Mutating an antibody Fv against a DNA-directed RNA polymerase subunit alpha C-terminal domain-containing protein from Streptosporangium

Target sequence: MTPSDSPSDTNYARVPIEELGLTVRAYAPLKRAGINTYGELIAHSEQDLLAIDRNSPRYVEEVKRQLAAIGLSLQQPPAPPH

Starting heavy and light chains, each numbered sequentially: VH: EVQLVQSGAEVKKPGESLRISCKGSGYTFAYYYIEWVRQMPGKGLEWMGDIYPNLSLITYSPSFQGHVTISADKSISTAYLQWSSLKASDTAMYYCARRDHLGNLPFDYWGQGTLVTVSS VL: DIVMTQTPLSLPVTPGEPASISCKSSQSLYSEDDDKNYLTWYLQKPGQSPQLLIYWASNRYSGVPDRFSGSGSGTDFTLKISRVEAEDVGVYYCQNNYSDVFTFGQGTKLEIK

Modelled complex:
């Protein structure tokens, strides 16, 4: 292909999270928090996702599994102070 | 060591504004909820609301919605509780506390409290 | 909001004797997702900030003596002290940690008589 081909590395930034195949249990908290694309989702840590839905850690495990299935992962949180 | 250190006691008049603070140390401040709790003189504990600083996720008790503002500045590991116009009925001890939602613990560390006195 | 009701509100006790405090919630605090009851107990000793005692209805927080125990499920919960000591004086609070609004009970003042 010529140099004009779009690189695939930006595909995730704009892919709607609906394409991830999540159950309603996982999809609903993400949409309520304004997380609409893969790019936005992978910019969050596990701690962030657990904060969004106080009562359901299981949705976070589902999100992690579905991301891993396509070679993606959540962000690591920053190191503690000191 | 995890610590929450609150701003000092305040003596105010009705109608004045006030912001009190809660500074967290010894942990990654932005990734833990900060809870606000009121204790009126001689009374029990009342949950006011909370904030998750990293995402600015704020929840208010219906009893306090519209009466106070909760905020945080994660760059200085500090949460705030604020009134635009104090009333005498705001006289109370105000505590902040940390909630570890990852450990699924309730309020595990508490600040020392800030006494707010509102009188003519 | 979930209303938390404690009984008794005042509990005079002789040192070395047991004590029992009831907490009832207006709605179930049980979560089927993780099989836990989201009920917490705190102690506020005179002149101090509250301190965590029991979470998930029956789990003692680190450093809490084993004379403290919690039990119950759904809407009915109990805190027991098997042998009250002088250092146990203070006000005990139950708290709902199930909903987005973390309501407290009215408190139970434990005093030595």
């Amino acid at each position: 292909m010529t140099p004009s081909d779009s690189p695939s590395d930006t595909n995730y930034a704009r892919v709607p999270i609906e394409e991830l195949g999540l159950t309603v249990r996982a999809y609903a908290p993400l949409k309520r928090a304004g997380i609409n694309t893969y790019g936005e989702l992978i910019a969050h840590s596990e701690q962030d996702l657990l904060a969004i839905d106080r009562n359901s850690p299981r949705y976070v495990e589902e999100v992690k599994r579905q991301l891993a299935a396509i070679g993606l992962s959540l962000q690591q949180p920053p190191a503690p102070p000191h | 060591e995890v610590q929450l250190v609150q701003s000092g006691a305040e003596v105010k008049k009705p109608g004045e504004s006030l912001r009190i603070s809660c500074k967290g140390s010894g942990y990654t401040f932005a990734y833990y909820y900060i809870e606000w709790v009121r204790q009126m003189p001689g009374k029990g504990l009342e949950w006011m609301g909370d904030i998750y600083p990293n995402l600015s996720l704020i929840t208010y008790s219906p009893s306090f919605q519209g009466h106070v503002t909760i905020s945080a500045d994660k760059s200085i590991s500090t949460a705030y509780l604020q009134w635009s116009s104090l009333k005498a009925s705001d006289t109370a001890m105000y505590y902040c506390a940390r909630r570890d939602h990852l450990g699924n613990l309730p309020f595990d560390y508490w600040g020392q409290g800030t006494l707010v006195t509102v009188s003519s | 909001d979930i209303v938390m009701t404690q009984t008794p509100l005042s509990l005079p006790v002789t040192p070395g004797e047991p004590a029992s405090i009831s907490c009832k919630s207006s709605q179930s605090l049980y979560s089927e997702d993780d099989d836990k009851n989201y009920l917490t107990w705190y102690l506020q000793k005179p002149g101090q900030s509250p301190q965590l005692l029991i979470y998930w209805a029956s789990n003692r927080y680190s450093g809490v003596p084993d004379r403290f125990s919690g039990s119950g499920s759904g809407t009915d919960f109990t805190l027991k002290i098997s042998r009250v000591e002088a250092e146990d004086v203070g006000v005990y609070y139950c708290q709902n940690n199930y909903s987005d609004v973390f309501t407290f009970g009215q408190g139970t003042k434990l005093e030595i008589k």

The structures and binding effects described here are computed, not measured.

1. Heavy L55V and R99K together have a strongly negative predicted effect, and both are dropped. Heavy Leu55 rests against target His44, Asp48 and Ile52, which a shorter valine may struggle to reach. Heavy Arg99 lies near the like-charged target Arg54, and lysine keeps that charge. The variant cannot be placed reliably, so these readings are tentative.

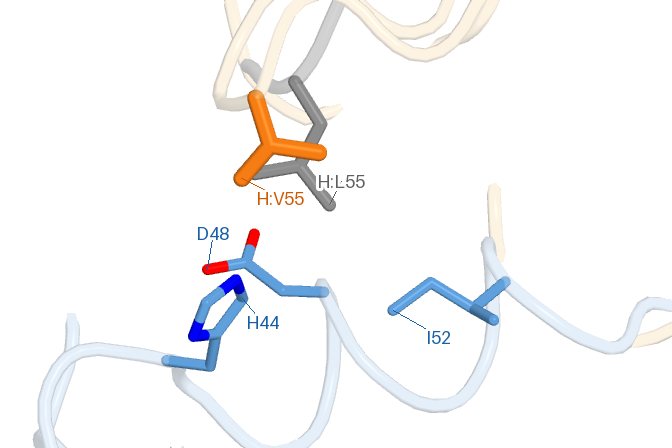
Heavy L55V beside target His44, Asp48 and Ile52, with the old side chain gray, the new one orange and target residues blue. In every panel, a dashed line is a polar contact in that particular model; the text goes by what most predictions agree on, which may be fewer bonds.

2. Heavy L102Y with light D34E and N97E is predicted to be beneficial and becomes the working design. In CDR-H3, tyrosine keeps leucine's contacts with target Gln47 and Leu50 and extends to Glu46, plausibly adding useful packing. Light Glu34 only grazes target Pro57, light Glu97 makes no lasting contact, and heavy Thr59 loses its hydrogen bond to target Arg54.

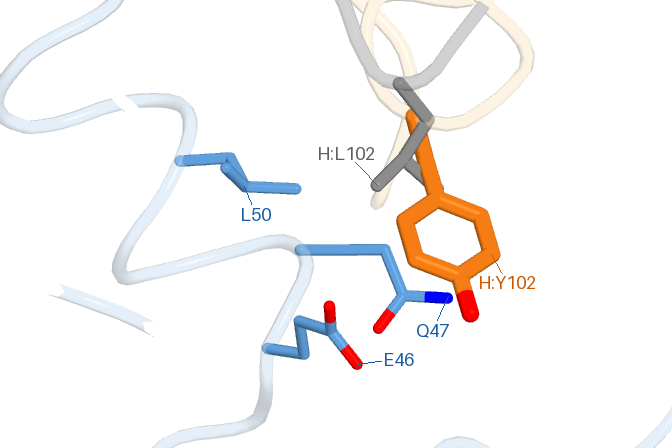
Heavy L102Y with target Glu46, Gln47 and Leu50.

3. With heavy T28N and T59I, the modelled interaction gets stronger, and both are kept. In CDR-H1, Thr28 only skims the target's proline-rich tail, whereas asparagine hydrogen-bonds to the Pro78 backbone and lies against Pro80. In CDR-H2, isoleucine adds a nonpolar surface against target Arg54. Either could explain the gain.

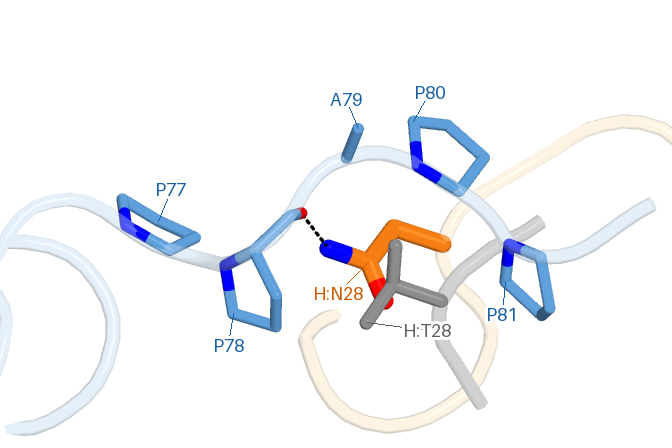
Heavy T28N along the target tail from Pro77 to Pro81.

4. Heavy Y31N and Y102W with light D33V are predicted to be highly deleterious. No reliable pose emerges. Asparagine removes the heavy Tyr31 ring from target Pro77 and Pro78, tryptophan adds bulk by the target helix, and valine cannot form light Asp33's salt bridges to target Arg25 and Arg58. Any of these might be costly.

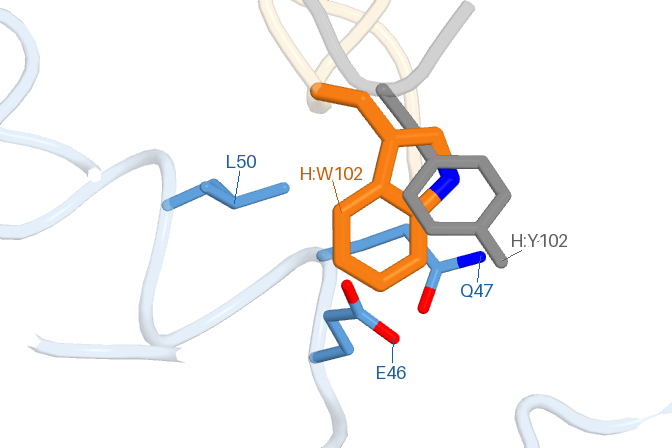
Heavy Y102W, laid onto the earlier pose, near target Glu46, Gln47 and Leu50.

5. Heavy L55K and light Y98F make the modelled interaction much weaker. Lysine still meets target His44 and Asp48 but loses Ile52, suggesting that this site prefers a hydrophobic side chain despite the nearby acid. Light Phe98 gains a backbone hydrogen bond to target Asn55, but lacks tyrosine's hydroxyl and may share the blame.

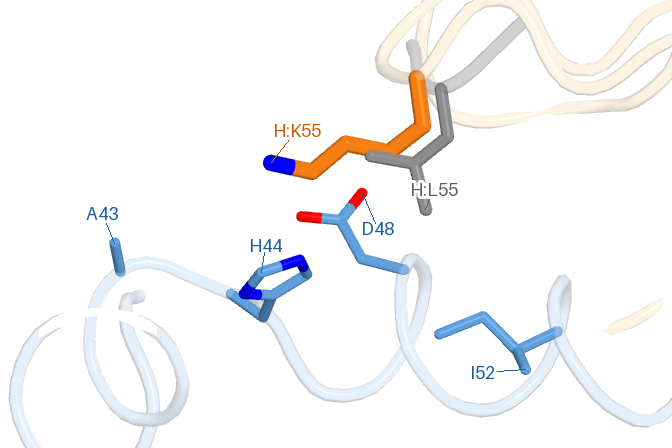
Heavy L55K among target His44, Asp48 and Ile52.

6. For heavy N28F and Y102W, the predicted effect is strongly negative. Phenylalanine spreads across target Pro78 to Pro81 but gives up the hydrogen bond to the Pro78 backbone, and heavy Tyr31 loses target Pro77. Tryptophan touches the same target residues as tyrosine. Broader coverage of the tail may be a poor trade for a specific polar contact.

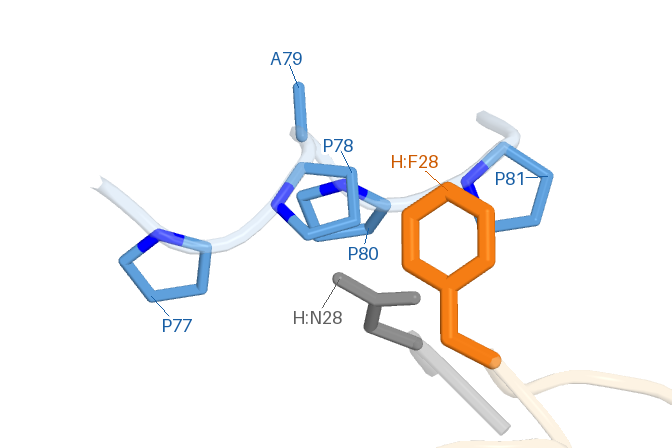
Heavy N28F against target Pro77 to Pro81.

7. Heavy N28D, Y33N and Y102P are predicted to be deleterious. Aspartate lacks the amide donor that bonds to the target Pro78 backbone, and Asn33 loses tyrosine's packing and backbone hydrogen bond at target Ala51. Proline leaves target Glu46, Gln47 and Leu50 for Arg54 and Pro57, while heavy His101 loses its bond to the Gln47 backbone. The grip on the helix appears to loosen.

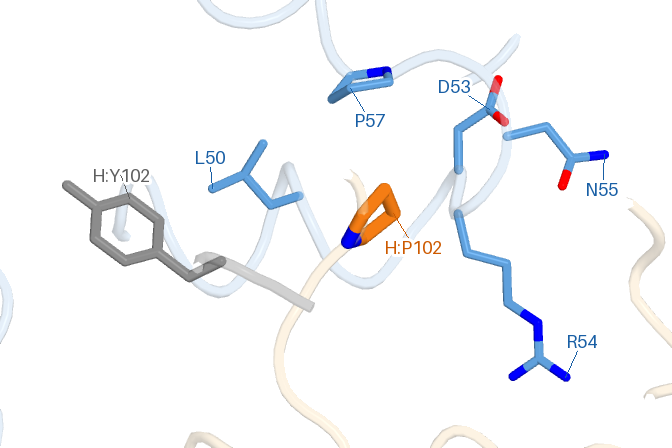
Heavy Y102P near target Leu50, Arg54 and Pro57, with the old binder laid onto the new pose.

8. The combination of heavy N28I, Y52M and N54R leaves the modelled interaction far weaker, with no dependable pose. All three original side chains make hydrogen bonds: Asn28 to the target Pro78 backbone, Tyr52 and Asn54 to target Asp48. Isoleucine and methionine cannot donate such bonds, and arginine, though complementary in charge, may be too long.

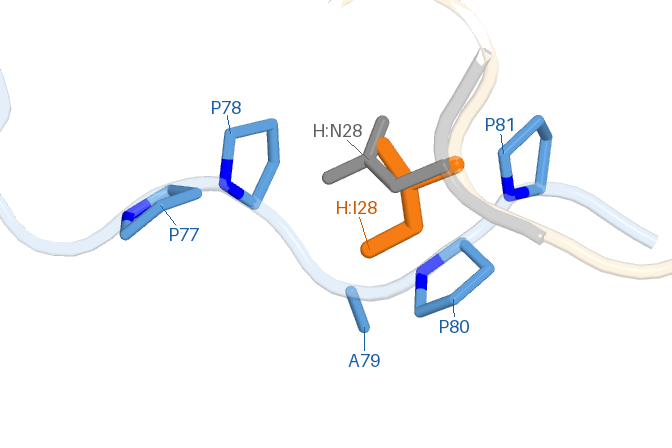
Heavy N28I, laid onto the earlier pose, beside target Pro77 to Pro81.

9. Light E34D and D100N are predicted to be neutral and are not adopted. Light Asp100 has a salt bridge and a backbone hydrogen bond to target Arg54, plus a hydrogen bond to Asn55, whereas asparagine just brushes Arg54. Light Asp34 loses only faint contacts. The salt bridge seems dispensable, perhaps because heavy Asp50 also pairs with that arginine.

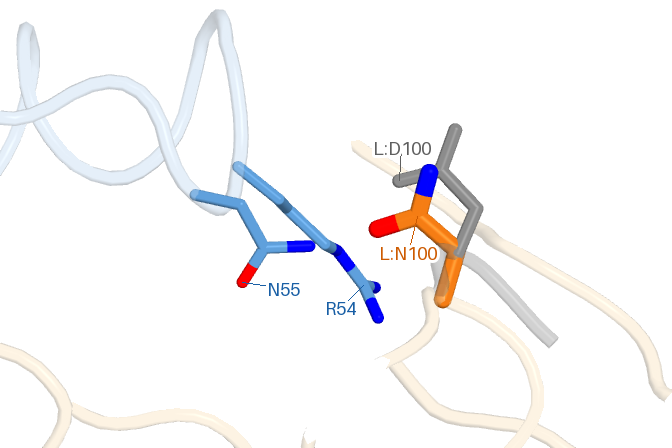
Light D100N near target Arg54 and Asn55.

10. Heavy Y102L with light Y98F has a large negative predicted effect. Leucine still meets target Glu46, Gln47 and Leu50, and light Phe98, like tyrosine, scarcely reaches target Asn55, so the contacts do not explain the drop. This result echoes variant 2 for heavy Tyr102 and variant 5 for light Tyr98, without isolating either.

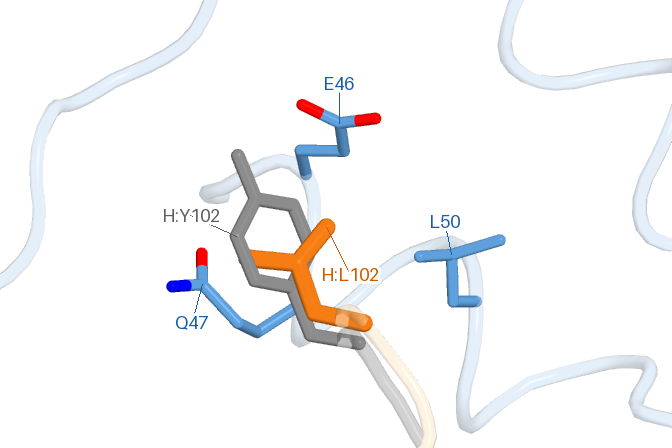
Heavy Y102L with target Glu46, Gln47 and Leu50.

11. Heavy Y27R and light S99R are predicted to be severely deleterious, and the pose becomes uncertain. The original residues only graze target Pro80 and Asn55, respectively, so lost contacts explain little. The arginines may disturb the binder's loops, or light Arg99 may be repelled by target Arg54.

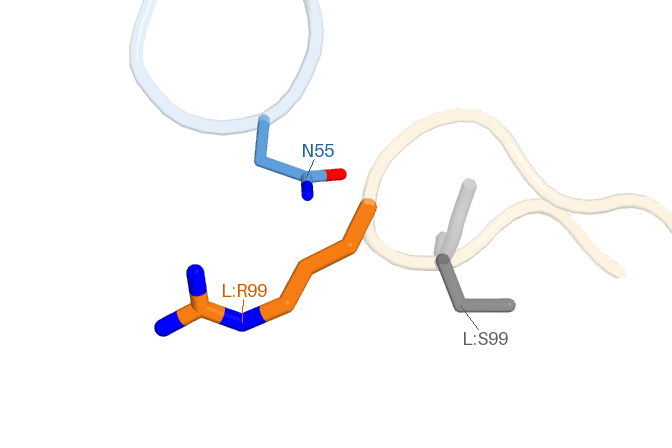
Light S99R, laid onto the earlier pose, next to target Asn55.

12. After heavy Y31V and N54Y, the modelled interaction gets much weaker and no trustworthy pose remains. Valine removes the aromatic ring from target Pro77 and Pro78, a loss because prolines stack well on such rings. Tyrosine may be too bulky to reproduce heavy Asn54's hydrogen bond to target Asp48.

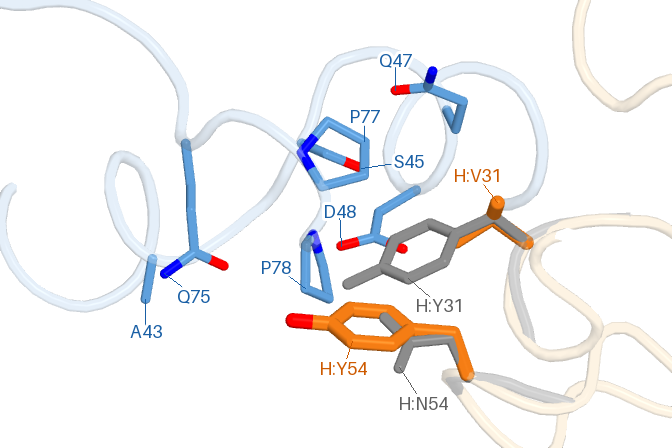
Heavy Y31V and N54Y, laid onto the earlier pose, near target Gln47, Asp48, Pro77 and Pro78.

13. The predicted effect of heavy Y52W and Y102D with light Y98I is sharply negative, again without a reliable pose. Tryptophan lacks the hydroxyl that heavy Tyr52 offers target Asp48, and aspartate puts a negative charge near target Glu46. Both are plausible causes, as is losing the light Tyr98 ring near target Asn55.

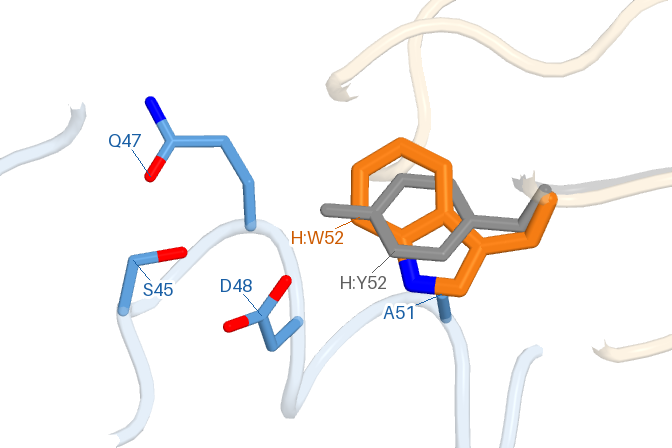
Heavy Y52W, laid onto the earlier pose, by target Gln47, Asp48 and Ala51.

14. Heavy R99K and H101V have a positive predicted effect and join the working design. Lysine no longer sits close to target Arg54, probably easing repulsion, and heavy Tyr33 now packs against that arginine. Valine gives up histidine's bond to the target Gln47 backbone but packs against Gln47 and Leu50, while heavy Tyr102 gains a hydrogen bond to Gln47. Since R99K is tolerated here, L55V becomes the likelier problem in variant 1.

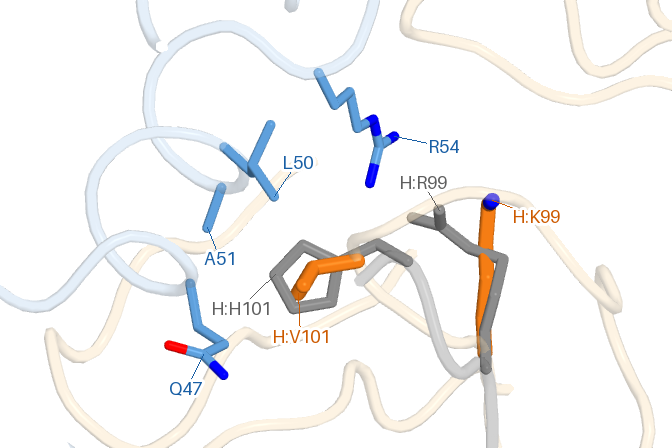
Heavy H101V and R99K with target Gln47, Leu50, Ala51 and Arg54.

15. Heavy Y33W and light D100E leave the modelled interaction about unchanged, and neither is kept. Tryptophan covers target Ala51 and Arg54 as tyrosine does, suggesting that either ring serves. Light Asp100 by now makes only faint contact, and the backbone hydrogen bond that Glu100 forms with target Arg54 brings no evident gain.

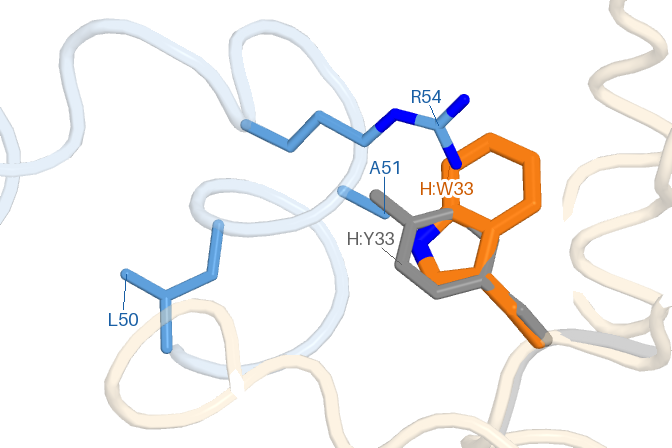
Heavy Y33W over target Leu50, Ala51 and Arg54.

16. Heavy I59T with light S31D is predicted to be neutral, so the working design stands. Threonine loses most of isoleucine's contact with target Arg54. Light Asp31, like serine, makes no lasting contact, but light Glu34 gains a salt bridge to target Arg58. Either these changes offset each other or heavy Ile59 contributes little.

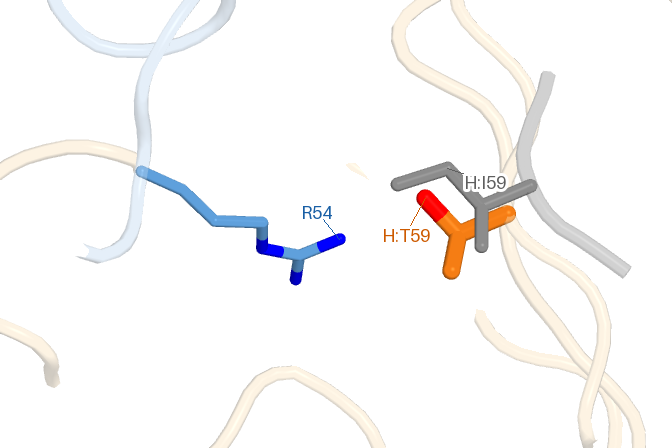
Heavy I59T beside target Arg54.

The best design is variant 14, which carries heavy T28N, T59I, R99K, H101V and L102Y with light D34E and N97E. Its modelled interaction is much stronger than that of the starting design, and its interface is predicted with confidence.

Final sequences: VH: EVQLVQSGAEVKKPGESLRISCKGSGYNFAYYYIEWVRQMPGKGLEWMGDIYPNLSLIIYSPSFQGHVTISADKSISTAYLQWSSLKASDTAMYYCARKDVYGNLPFDYWGQGTLVTVSS VL: DIVMTQTPLSLPVTPGEPASISCKSSQSLYSEDEDKNYLTWYLQKPGQSPQLLIYWASNRYSGVPDRFSGSGSGTDFTLKISRVEAEDVGVYYCQNEYSDVFTFGQGTKLEIK

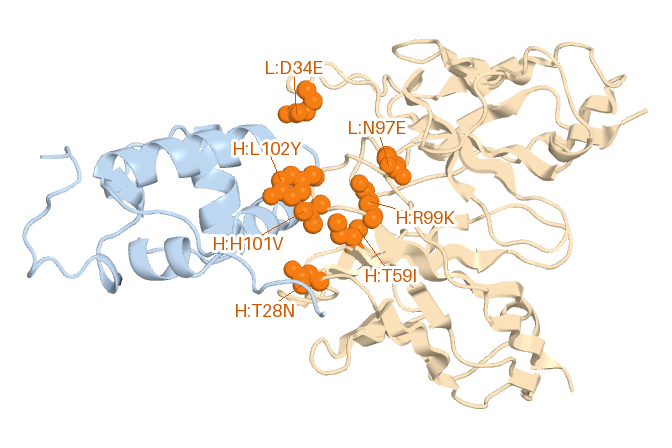
The final complex, with the target pale blue, the binder pale orange and side chains that differ from the start as orange spheres.

The predictions favor a binder whose heavy chain grips the target helix from Glu46 to Ile52, although no mutation was tested alone. Heavy Tyr52 and Asn54 supply hydrogen bonds to target Asp48, and heavy Leu55 and Leu57 cover target Ile52. Compact, nonpolar heavy Val101 and aromatic heavy Tyr102 meet target Gln47 and Leu50. The target's proline-rich tail appears to suit a ring at heavy 31 and an amide donor at heavy 28.

Around target Arg54, the favored arrangement is an acid at heavy 50, aromatic rings at heavy 33 and light 102, and no positive charge close by. Light Asp33 pairs with target Arg58, and light Tyr98 is best retained, while heavy 59 and light 100 seem more forgiving. The predictions argue against shortening or charging heavy Leu55, removing the donors to target Asp48, replacing heavy Tyr31 or Tyr102, and adding arginines at the interface rim.